Substitutions in an antibody Fv against a phage integrase domain

The target is the N-terminal SAM-like domain-containing protein of the phage integrase type from Bradyrhizobium, possibly just one domain of it.

Target sequence: MTDEAMSPLRRCMIEDMTIRKFAPKTQHDYVQRVKSFAAFLGRSPDTASFEDVRRYQLHLAASGVGVPTINQTVSTLRFFFRVTLKRHEIVEHNR

Starting Fv: VH: EVQLQQFGAELVKPGASVKISCKASGYTFTAYNTDWVKQSHGKSLEWIGDIFLILDDIVYNQKFKGKATLTVDKSSSTAYMELRSLTSEDTAIYYCARDGRSSMDHWGQGTSVTVSS VL: DIVMTQSPSSLSVSAGEKVTMSCKSSQSLLYSSYKGNILAWYQQKPGQPPKLLISGASTRASGVPDRFTGSGSGTDFTLTISSVQAEDLAVYYCQNDDAYSSTFGAGTKLELK

Predicted structure:
């Protein structure tokens, strides 16, 4: 493994994608899209609310990101929240 | 306190449709999935599907595609399930449940749907 | 679909006795190092909706007494009630808690003598 450091959340997401036979490029793209979302939030993406997700979608659209790229980002976030974060203990009122 | 309110009974004719409701209170409705589960008399539980409210995404158990339609009204914190083309095999209790990180941790009381010929 | 097989279908025991019941899945439910096993247990008393007892194979839900213990991993899971009480009369269901394809076992009915 050539990764410098893996957060527990990134590792979990990679394992979830590996079990589901995602191609290495797809796994890389998904990780990058979650990292971009976390950068937008300024905090861990597991702390996101529904309003944060909608705000990010608006941010992407306002930044000139095309519909296909927005759709791919939504698909990534869908996987992240439904698969990776399901059963991960998340505090509802995180900072 | 967390509550999912369902109303008790629907008697319907074969071939008709029914739409049942699940009103949530005591929590942030849009922060959780709402799941639907069927229980036929004397039988186990069957997962019908859920609505992932963060992304307005709907997932159905393949067995129930074409039978069930899941919708929500966010302004009233109410989930709905419509069952179409009813037959006697649809006679069951239908539960809604709040689904989150720790499985389905709160359930409605169920709506009994009886399809009579 | 992942088939969930529960045994026995029913148990009859006296109050105070220890009860174990089995749940087996047709495929491993050990999904990742952080999620662990995606297995839940529910209790359903007569005339009531199901109530969550255990998530993640072994984590008790809020308010669930210490006498309920979930254990096992992979394909073999056990629910144990260390000292059965009168209010434990119910059917117990295990669930594959998959995000897209959730399935339940047929249940184990617990009766008191």
């Amino acid at each position: 493994m050539t990764d410098e450091a893996m957060s527990p959340l990134r590792r979990c997401m990679i394992e979830d994608m590996t079990i589901r036979k995602f191609a290495p490029k797809t796994q890389h793209d998904y990780v990058q899209r979650v990292k971009s979302f976390a950068a937008f939030l300024g905090r861990s993406p597991d702390t996101a609310s529904f309003e944060d997700v909608r705000r990010y979608q608006l941010h992407l659209a306002a930044s000139g990101v095309g519909v296909p790229t927005i759709n791919q980002t939504v698909s990534t976030l869908r996987f992240f929240f439904r698969v990776t974060l399901k059963r991960h203990e998340i505090v509802e009122h995180n900072r | 306190e967390v509550q999912l309110q369902q109303f008790g009974a629907e008697l319907v004719k074969p071939g008709a449709s029914v739409k049942i409701s699940c009103k949530a209170s005591g929590y942030t409705f849009t922060a959780y999935n709402t799941d639907w589960v069927k229980q036929s008399h004397g039988k186990s539980l069957e997962w019908i599907g859920d609505i992932f409210l963060i992304l307005d995404d709907i997932v159905y158990n393949q067995k129930f595609k074409g039978k069930a339609t899941l919708t929500v009204d966010k302004s009233s914190s109410t989930a709905y399930m419509e069952l179409r083309s009813l037959t006697s095999e649809d006679t069951a209790i239908y539960y809604c449940a709040r689904d989150g990180r720790s499985s389905m941790d709160h359930w409605g009381q169920g709506t009994s749907v009886t399809v009579s010929s | 679909d992942i088939v969930m097989t529960q045994s026995p279908s029913s148990l009859s025991v006296s109050a105070g006795e220890k009860v174990t019941m089995s749940c087996k899945s047709s495929q491993s439910l050990l999904y990742s190092s952080y999620k662990g096993n995606i297995l839940a247990w529910y209790q359903q008393k007569p005339g009531q909706p199901p109530k969550l007892l255990i998530s993640g194979a072994s984590t008790r839900a809020s308010g669930v007494p210490d006498r309920f213990t979930g254990s096992g991993s992979g394909t073999d899971f056990t629910l144990t009630i260390s000292s059965v009480q009168a209010e434990d009369l119910a059917v117990y269901y295990c669930q594959n808690d998959d995000a897209y394809s959730s399935t339940f076992g047929a249940g184990t009915k617990l009766e008191l003598k």

The site is mostly helical. It includes acidic Glu15 and Asp16, a nonpolar group of Phe50, Val53, Leu77 and Phe81, and the basic Arg78 and Arg82, with Lys86 and Arg87 in a following loop. Numbering is sequential along each chain, and residues without a heavy-chain or light-chain label belong to the target. All structures and binding effects here are computed, and none is measured. The starting Fv is the first working design.

Trial 1 makes light-chain S33I, S55R and D98F, which together are predicted to be about neutral for binding. Light-chain Ile33 trades a backbone hydrogen bond to Glu15 for packing against Arg11 and Glu15. Light-chain Phe98 gives up the salt bridge to Arg20 and rests on Arg87, while light-chain Arg55 only grazes Glu89. Gains and losses may cancel, and the working design is unchanged.

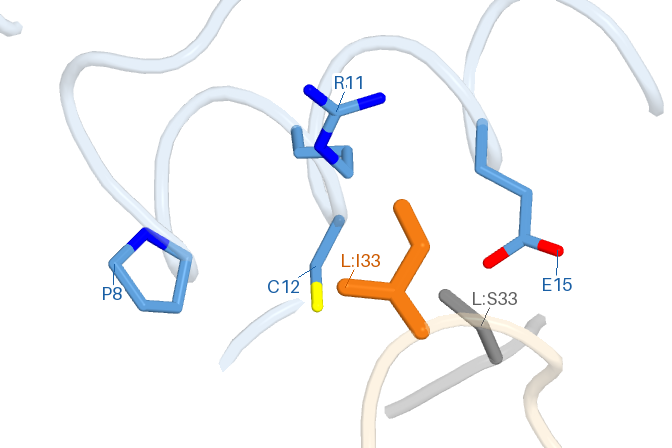
Light-chain S33I near Arg11 and Glu15, with the old side chain gray, the new one orange and target residues blue. Here and below, any dashes link polar atoms that lie close in one sampled model; the text goes by what most predictions agree on, which may be fewer bonds.

Trial 2 combines heavy-chain D57W and R101S with light-chain S32G and A99Y. Predicted binding is far weaker than for the working design, and no reliable pose emerges. Heavy-chain Asp57 normally pairs with Arg78 and Arg82, and heavy-chain Arg101 lies along Leu85, Arg87, His88 and Ile90. Losing that charge pairing and reach could be costly, as could crowding Arg82 and Val83 with tyrosine. The set is dropped.

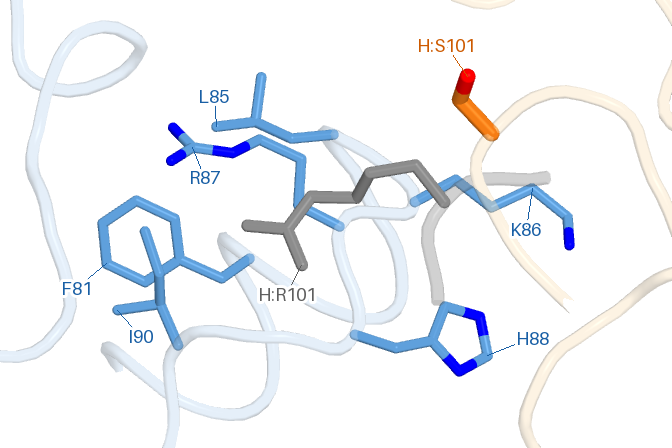
Heavy-chain R101S with Leu85, Arg87, His88 and Ile90.

Trial 3 brings in heavy-chain N33K and light-chain A99P and Y100F, and modelled binding goes up sharply. Light-chain Pro99 makes a backbone hydrogen bond to Arg82 where alanine only packed, and its ring may stiffen the loop. Light-chain Phe100, lacking the hydroxyl, adds Arg78 to its packing on Arg82 and Val83. Heavy-chain Lys33 puts a positive charge near Arg82, which does not explain a gain. No substitution can be credited alone, and all three enter the working design.

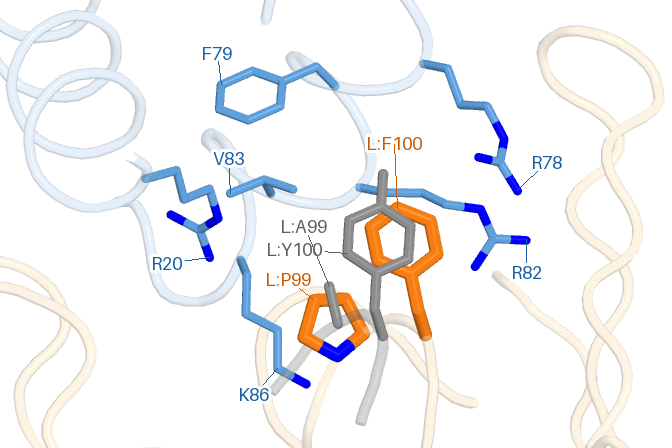
Light-chain Y100F and A99P beside Arg78, Arg82 and Val83.

In trial 4, with heavy-chain L55E and V59E and light-chain I38Y, the Fv is expected to bind much less strongly. It has no dependable pose. Heavy-chain Leu55 ordinarily sits against Val53, Leu77 and Arg78, where burying a carboxylate is probably expensive despite the nearby arginine. The other substitutions disturb packing on Arg82 and on Lys86 and Arg87, and may contribute. None is kept.

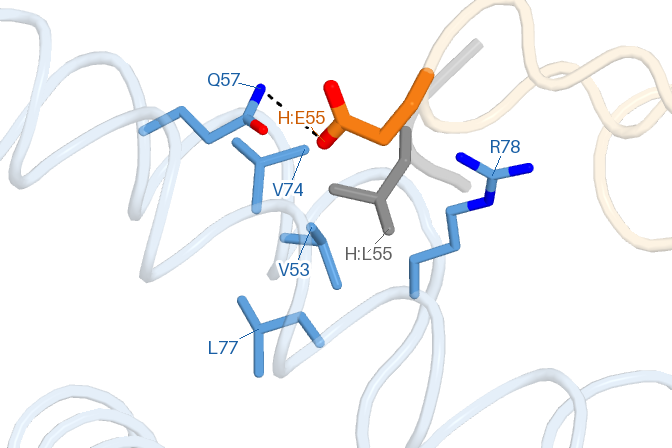
Heavy-chain L55E with Val53, Leu77 and Arg78.

Trial 5 applies heavy-chain K33W and L55R with light-chain K35N and I38D, a set predicted to be highly detrimental to binding. Again the pose is unresolved. Arginine seems a poor match for the nonpolar surface under heavy-chain Leu55, and it would also face Arg78. Asparagine cannot reproduce the salt bridge from light-chain Lys35 to Asp16. With four changes the cause is uncertain, and the working design stands.

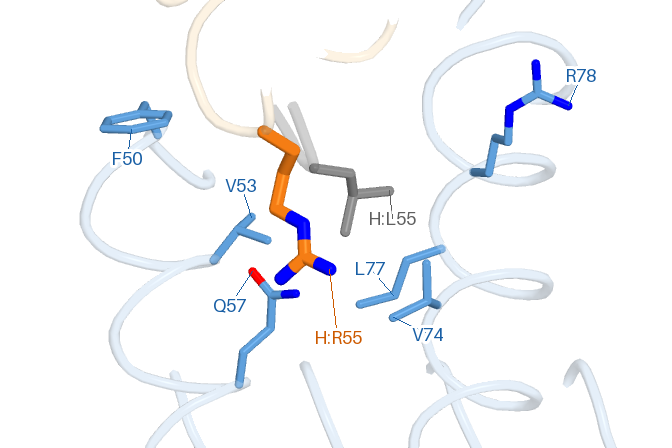
Heavy-chain L55R laid onto the earlier design's pose, near Val53, Leu77 and Arg78.

Trial 6 pairs heavy-chain V59L with light-chain S32E, and predicted binding is lower than for the working design. Heavy-chain Leu59 packs on Arg82 as valine does. Light-chain Glu32 makes a backbone hydrogen bond to Glu15 but brings its own negative charge toward that acid. The pose shifts, and light-chain Lys35 loses its links to Asp16 and the Val83 backbone, perhaps because of that repulsion. Both are discarded.

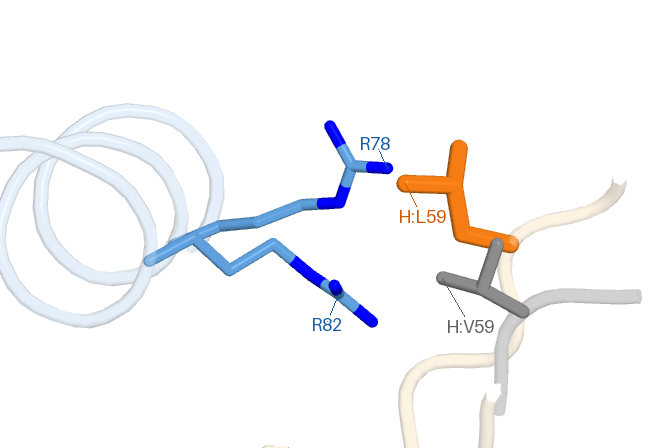
Heavy-chain V59L beside Arg78 and Arg82.

Trial 7 makes heavy-chain K33N and F52S and light-chain I38L, and computed binding goes down. Heavy-chain Ser52 is too small to replace the ring's packing on Phe81 and Arg82, a plausible source of the loss. Light-chain Leu38 keeps isoleucine's contacts with Lys86 and Arg87. Restoring heavy-chain Asn33 removes the like charge near Arg82 without rescuing the variant, which is set aside.

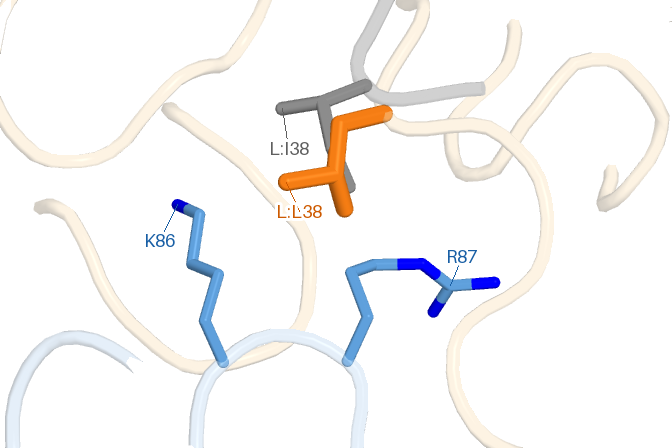
Light-chain I38L next to Lys86 and Arg87.

In trial 8, heavy-chain F52S and light-chain K35R are expected to make the Fv bind far less strongly. Light-chain Arg35 keeps the Asp16 salt bridge and reaches Arg87, though lysine's hydrogen bond to the Thr84 backbone is lost. Heavy-chain Ser52 again leaves Phe81, and heavy-chain Arg101 slips off Leu85 and Arg87. Two losses sharing the serine cast suspicion on it without isolating it. Neither substitution is carried forward.

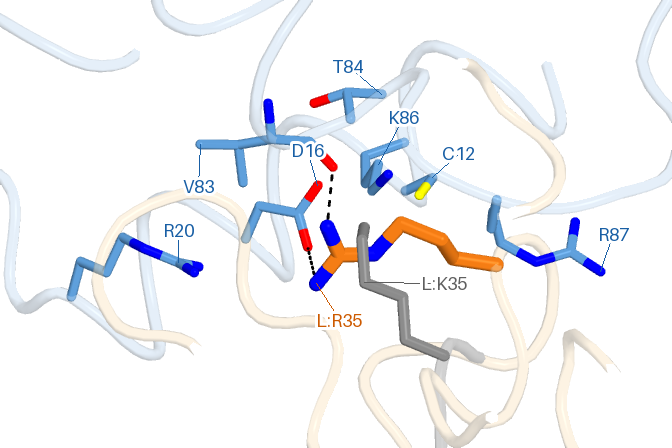
Light-chain K35R among Asp16, Val83, Thr84 and Arg87.

Trial 9 introduces heavy-chain K33Y and light-chain K35L, predicted to be very detrimental to binding. Heavy-chain Tyr33 packs against Arg82 and Arg87, and new heavy-chain contacts appear at Glu89, Ile90 and Glu92. Light-chain Leu35, however, can neither pair with Asp16 nor donate side-chain hydrogen bonds to the Val83 and Thr84 backbone. The added packing apparently cannot replace those polar links, so the working design stays.

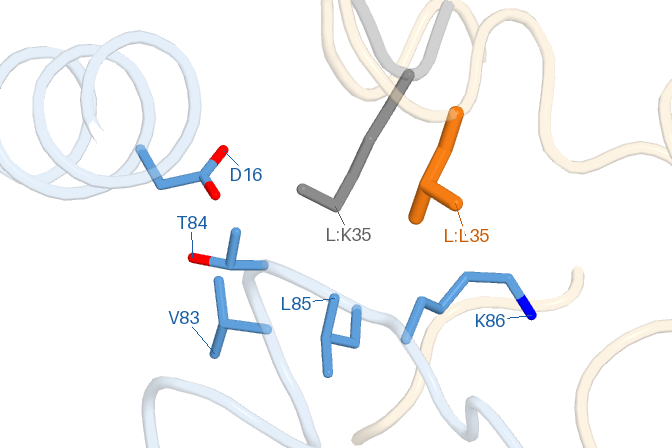
Light-chain K35L with Asp16, Val83, Thr84 and Lys86.

Trial 10 tests heavy-chain F52L with light-chain Y31L, and predicted binding is higher than for the working design. Heavy-chain Leu52 keeps Arg82 but leaves Phe81, which heavy-chain Leu55 now covers, while heavy-chain Ile54 gains Ala48 and Ser49. Unlike serine, leucine may retain enough nonpolar bulk while letting the loop settle. Light-chain Leu31, like the tyrosine, only brushes Ile19 and Arg20, so its share is unclear. Both join the working design.

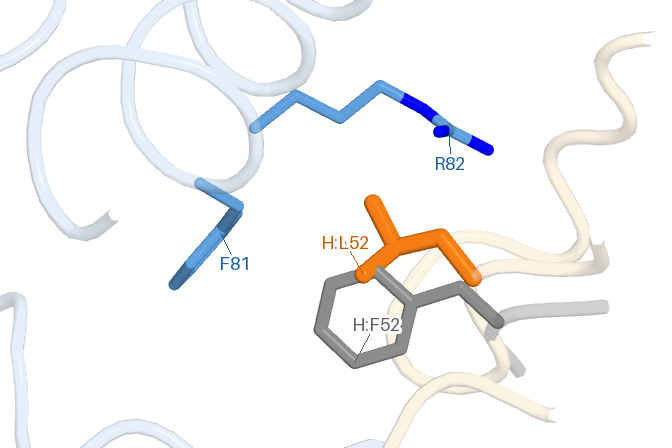
Heavy-chain F52L beside Phe81 and Arg82.

With light-chain L31G, Y34R and F100L in trial 11, modelled binding falls. Light-chain Arg34 replaces aromatic packing on Cys12 and Ile90 with a positive charge close to Arg11. Light-chain Leu100 keeps Arg82 but loses Arg78 and Val83, and light-chain Gly31 changes little in contact. Repulsion and thinner packing probably outweigh a new hydrogen bond from light-chain Ser32 to Asp16. The set is rejected.

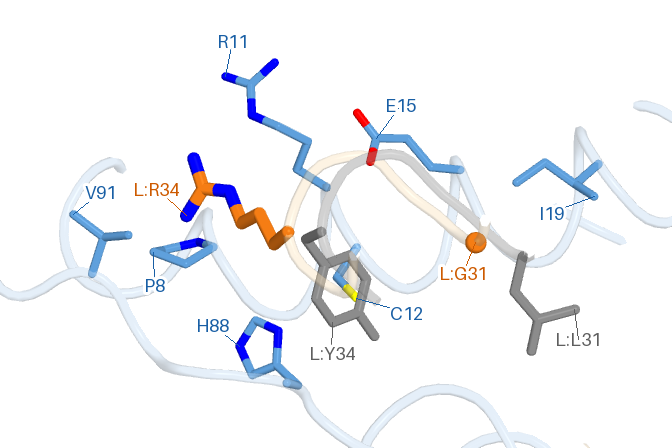
Light-chain Y34R and L31G near Arg11, Cys12 and Ile19.

Given heavy-chain L55D, D56S and G100I in trial 12, the Fv is expected to bind much more weakly. No trustworthy pose is found. Aspartate replaces the leucine that covers Leu77, Arg78 and Phe81, while the other two positions have little target contact, though losing glycine could strain its loop. Every charged replacement of heavy-chain Leu55 so far accompanies a large loss, always alongside other changes. Nothing is kept.

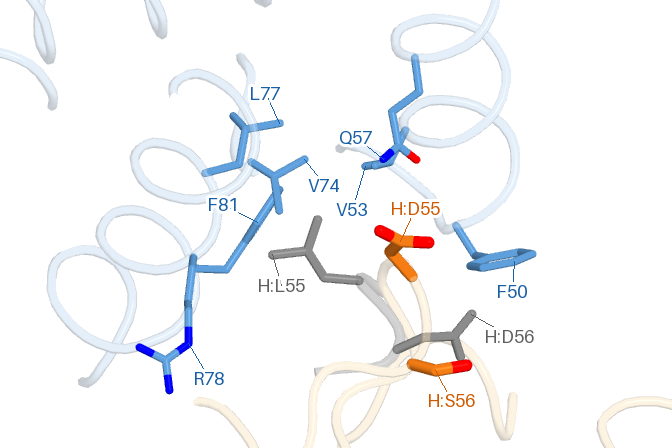
Heavy-chain L55D and D56S laid onto the earlier design's pose, near Phe50, Leu77, Arg78 and Phe81.

Trial 13 combines heavy-chain T34I and D99S with light-chain K35R and I38L, and is predicted to be beneficial for binding. Light-chain Lys35 has no Asp16 salt bridge in the current pose. Arginine restores it, packs on Cys12, Thr84 and Arg87, and adds the Lys86 backbone to the hydrogen bonds with Val83 and Thr84, as suits a guanidinium group with several donors. Light-chain Leu38 gains Lys86, and neither heavy-chain residue touches the target steadily. Both light-chain substitutions appeared earlier in losing variants with heavy-chain F52S, so context seems to matter. All four enter the working design.

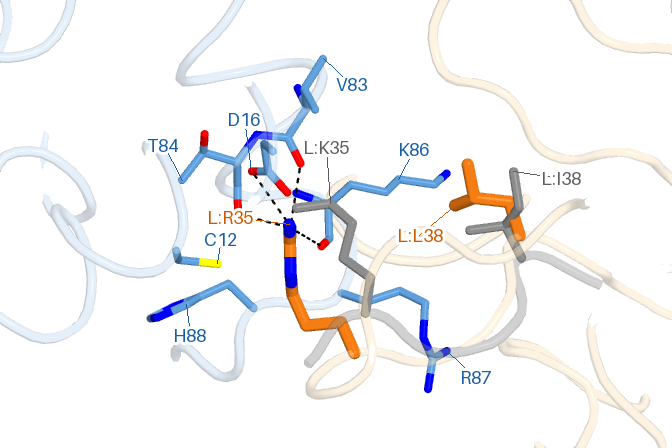
Light-chain K35R and I38L with Asp16, Val83, Thr84, Lys86 and Arg87.

Trial 14 makes heavy-chain L53I and light-chain L38F, and predicted binding is far below that of the working design. Heavy-chain Ile53 hardly meets Phe50, just like the leucine. Light-chain Phe38 adds Arg87 to its packing on Lys86, but light-chain Arg35 loses its hold on Arg87 and light-chain Leu31 leaves Lys86. The ring may displace its neighbours, although the contacts hardly explain so large a loss. Both are dropped.

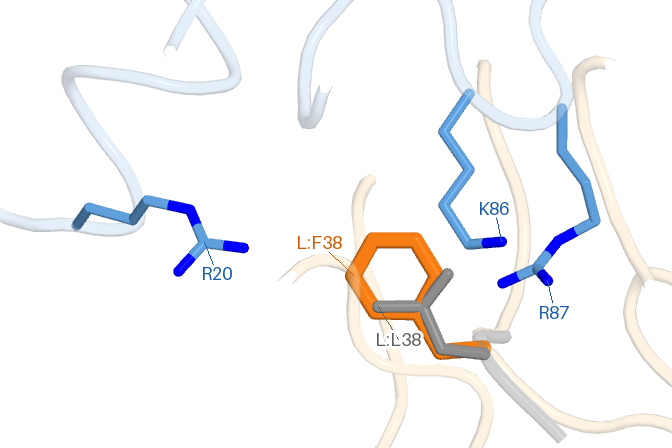
Light-chain L38F beside Lys86 and Arg87.

In trial 15, light-chain R35S and G56R send computed binding down. Light-chain Ser35 retains only Arg87, giving up Cys12, Asp16 and the backbone bonds to Val83, Thr84 and Lys86. Light-chain Arg56 gains a salt bridge to Glu89 and a hydrogen bond to the Lys86 backbone, but these seem insufficient compensation. The working design is retained.

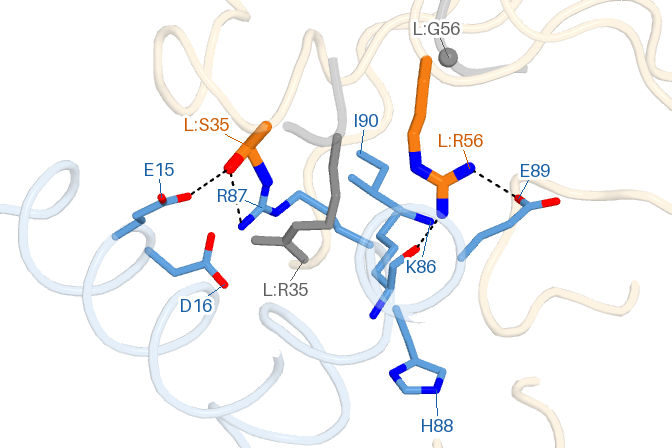
Light-chain R35S and G56R with Asp16, Lys86, Arg87 and Glu89.

Trial 16 carries heavy-chain T30I and I54R with light-chain S55T and T59A, and the Fv is expected to bind far less strongly. Heavy-chain Arg54 bonds to the Asp46 and Ala48 backbone and keeps Phe81, but loses isoleucine's packing on Ala48, Ser49 and Val53. Heavy-chain Ile30 moves from Phe50 to Ser49, and both light-chain positions lose hydrogen bonds to Arg87. The damage may come from either side, and none is adopted.

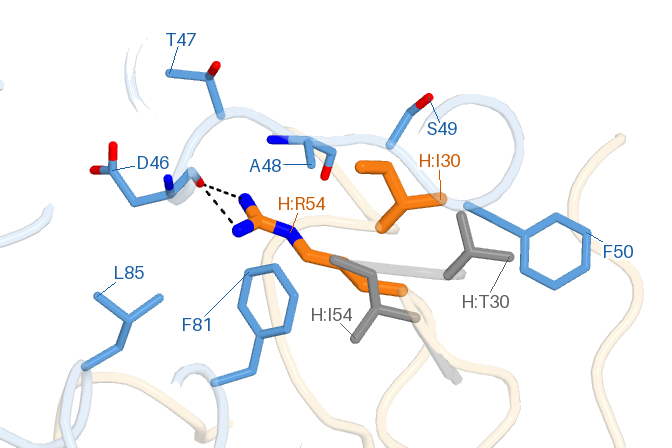
Heavy-chain I54R and T30I near Asp46, Ala48, Ser49, Phe50 and Phe81.

The best design is the one from trial 13, with a confidently modelled interface and much stronger predicted binding than the start. It carries heavy-chain N33K, T34I, F52L and D99S, and light-chain Y31L, K35R, I38L, A99P and Y100F.

Final Fv: VH: EVQLQQFGAELVKPGASVKISCKASGYTFTAYKIDWVKQSHGKSLEWIGDILLILDDIVYNQKFKGKATLTVDKSSSTAYMELRSLTSEDTAIYYCARSGRSSMDHWGQGTSVTVSS VL: DIVMTQSPSSLSVSAGEKVTMSCKSSQSLLLSSYRGNLLAWYQQKPGQPPKLLISGASTRASGVPDRFTGSGSGTDFTLTISSVQAEDLAVYYCQNDDPFSSTFGAGTKLELK

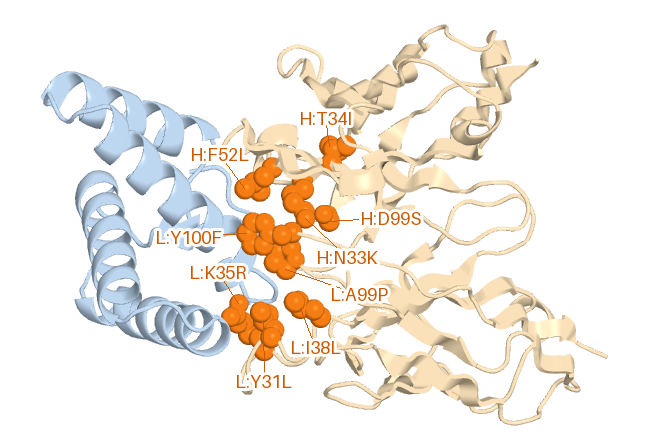
The final complex, with the target pale blue, the Fv pale orange and side chains that differ from the start as orange spheres.

The predictions favor aliphatic side chains at heavy-chain 54 and 55, over Val53, Leu77 and Phe81, with leucine at heavy-chain 52 against Arg82. Around Arg78 and Arg82, they favor aspartates at heavy-chain 50 and 57 together with proline and phenylalanine at light-chain 99 and 100. Light-chain 35 appears to need a long, positive hydrogen-bond donor that can reach Asp16 and the backbone from Val83 to Lys86. The target's Lys86 and Arg87 loop is held by heavy-chain Arg101, light-chain Asp97 and Leu38, and the hydroxyls of light-chain Ser55 and Thr59.

With the caution that every trial changes several residues, the predictions argue against charge at heavy-chain 54 or 55, serine at heavy-chain 52, a short or nonpolar residue at light-chain 35, and an aromatic ring at light-chain 38. They also disfavor an acid facing Glu15 or a base facing Arg11, although the like charge of heavy-chain Lys33 near Arg82 is tolerated.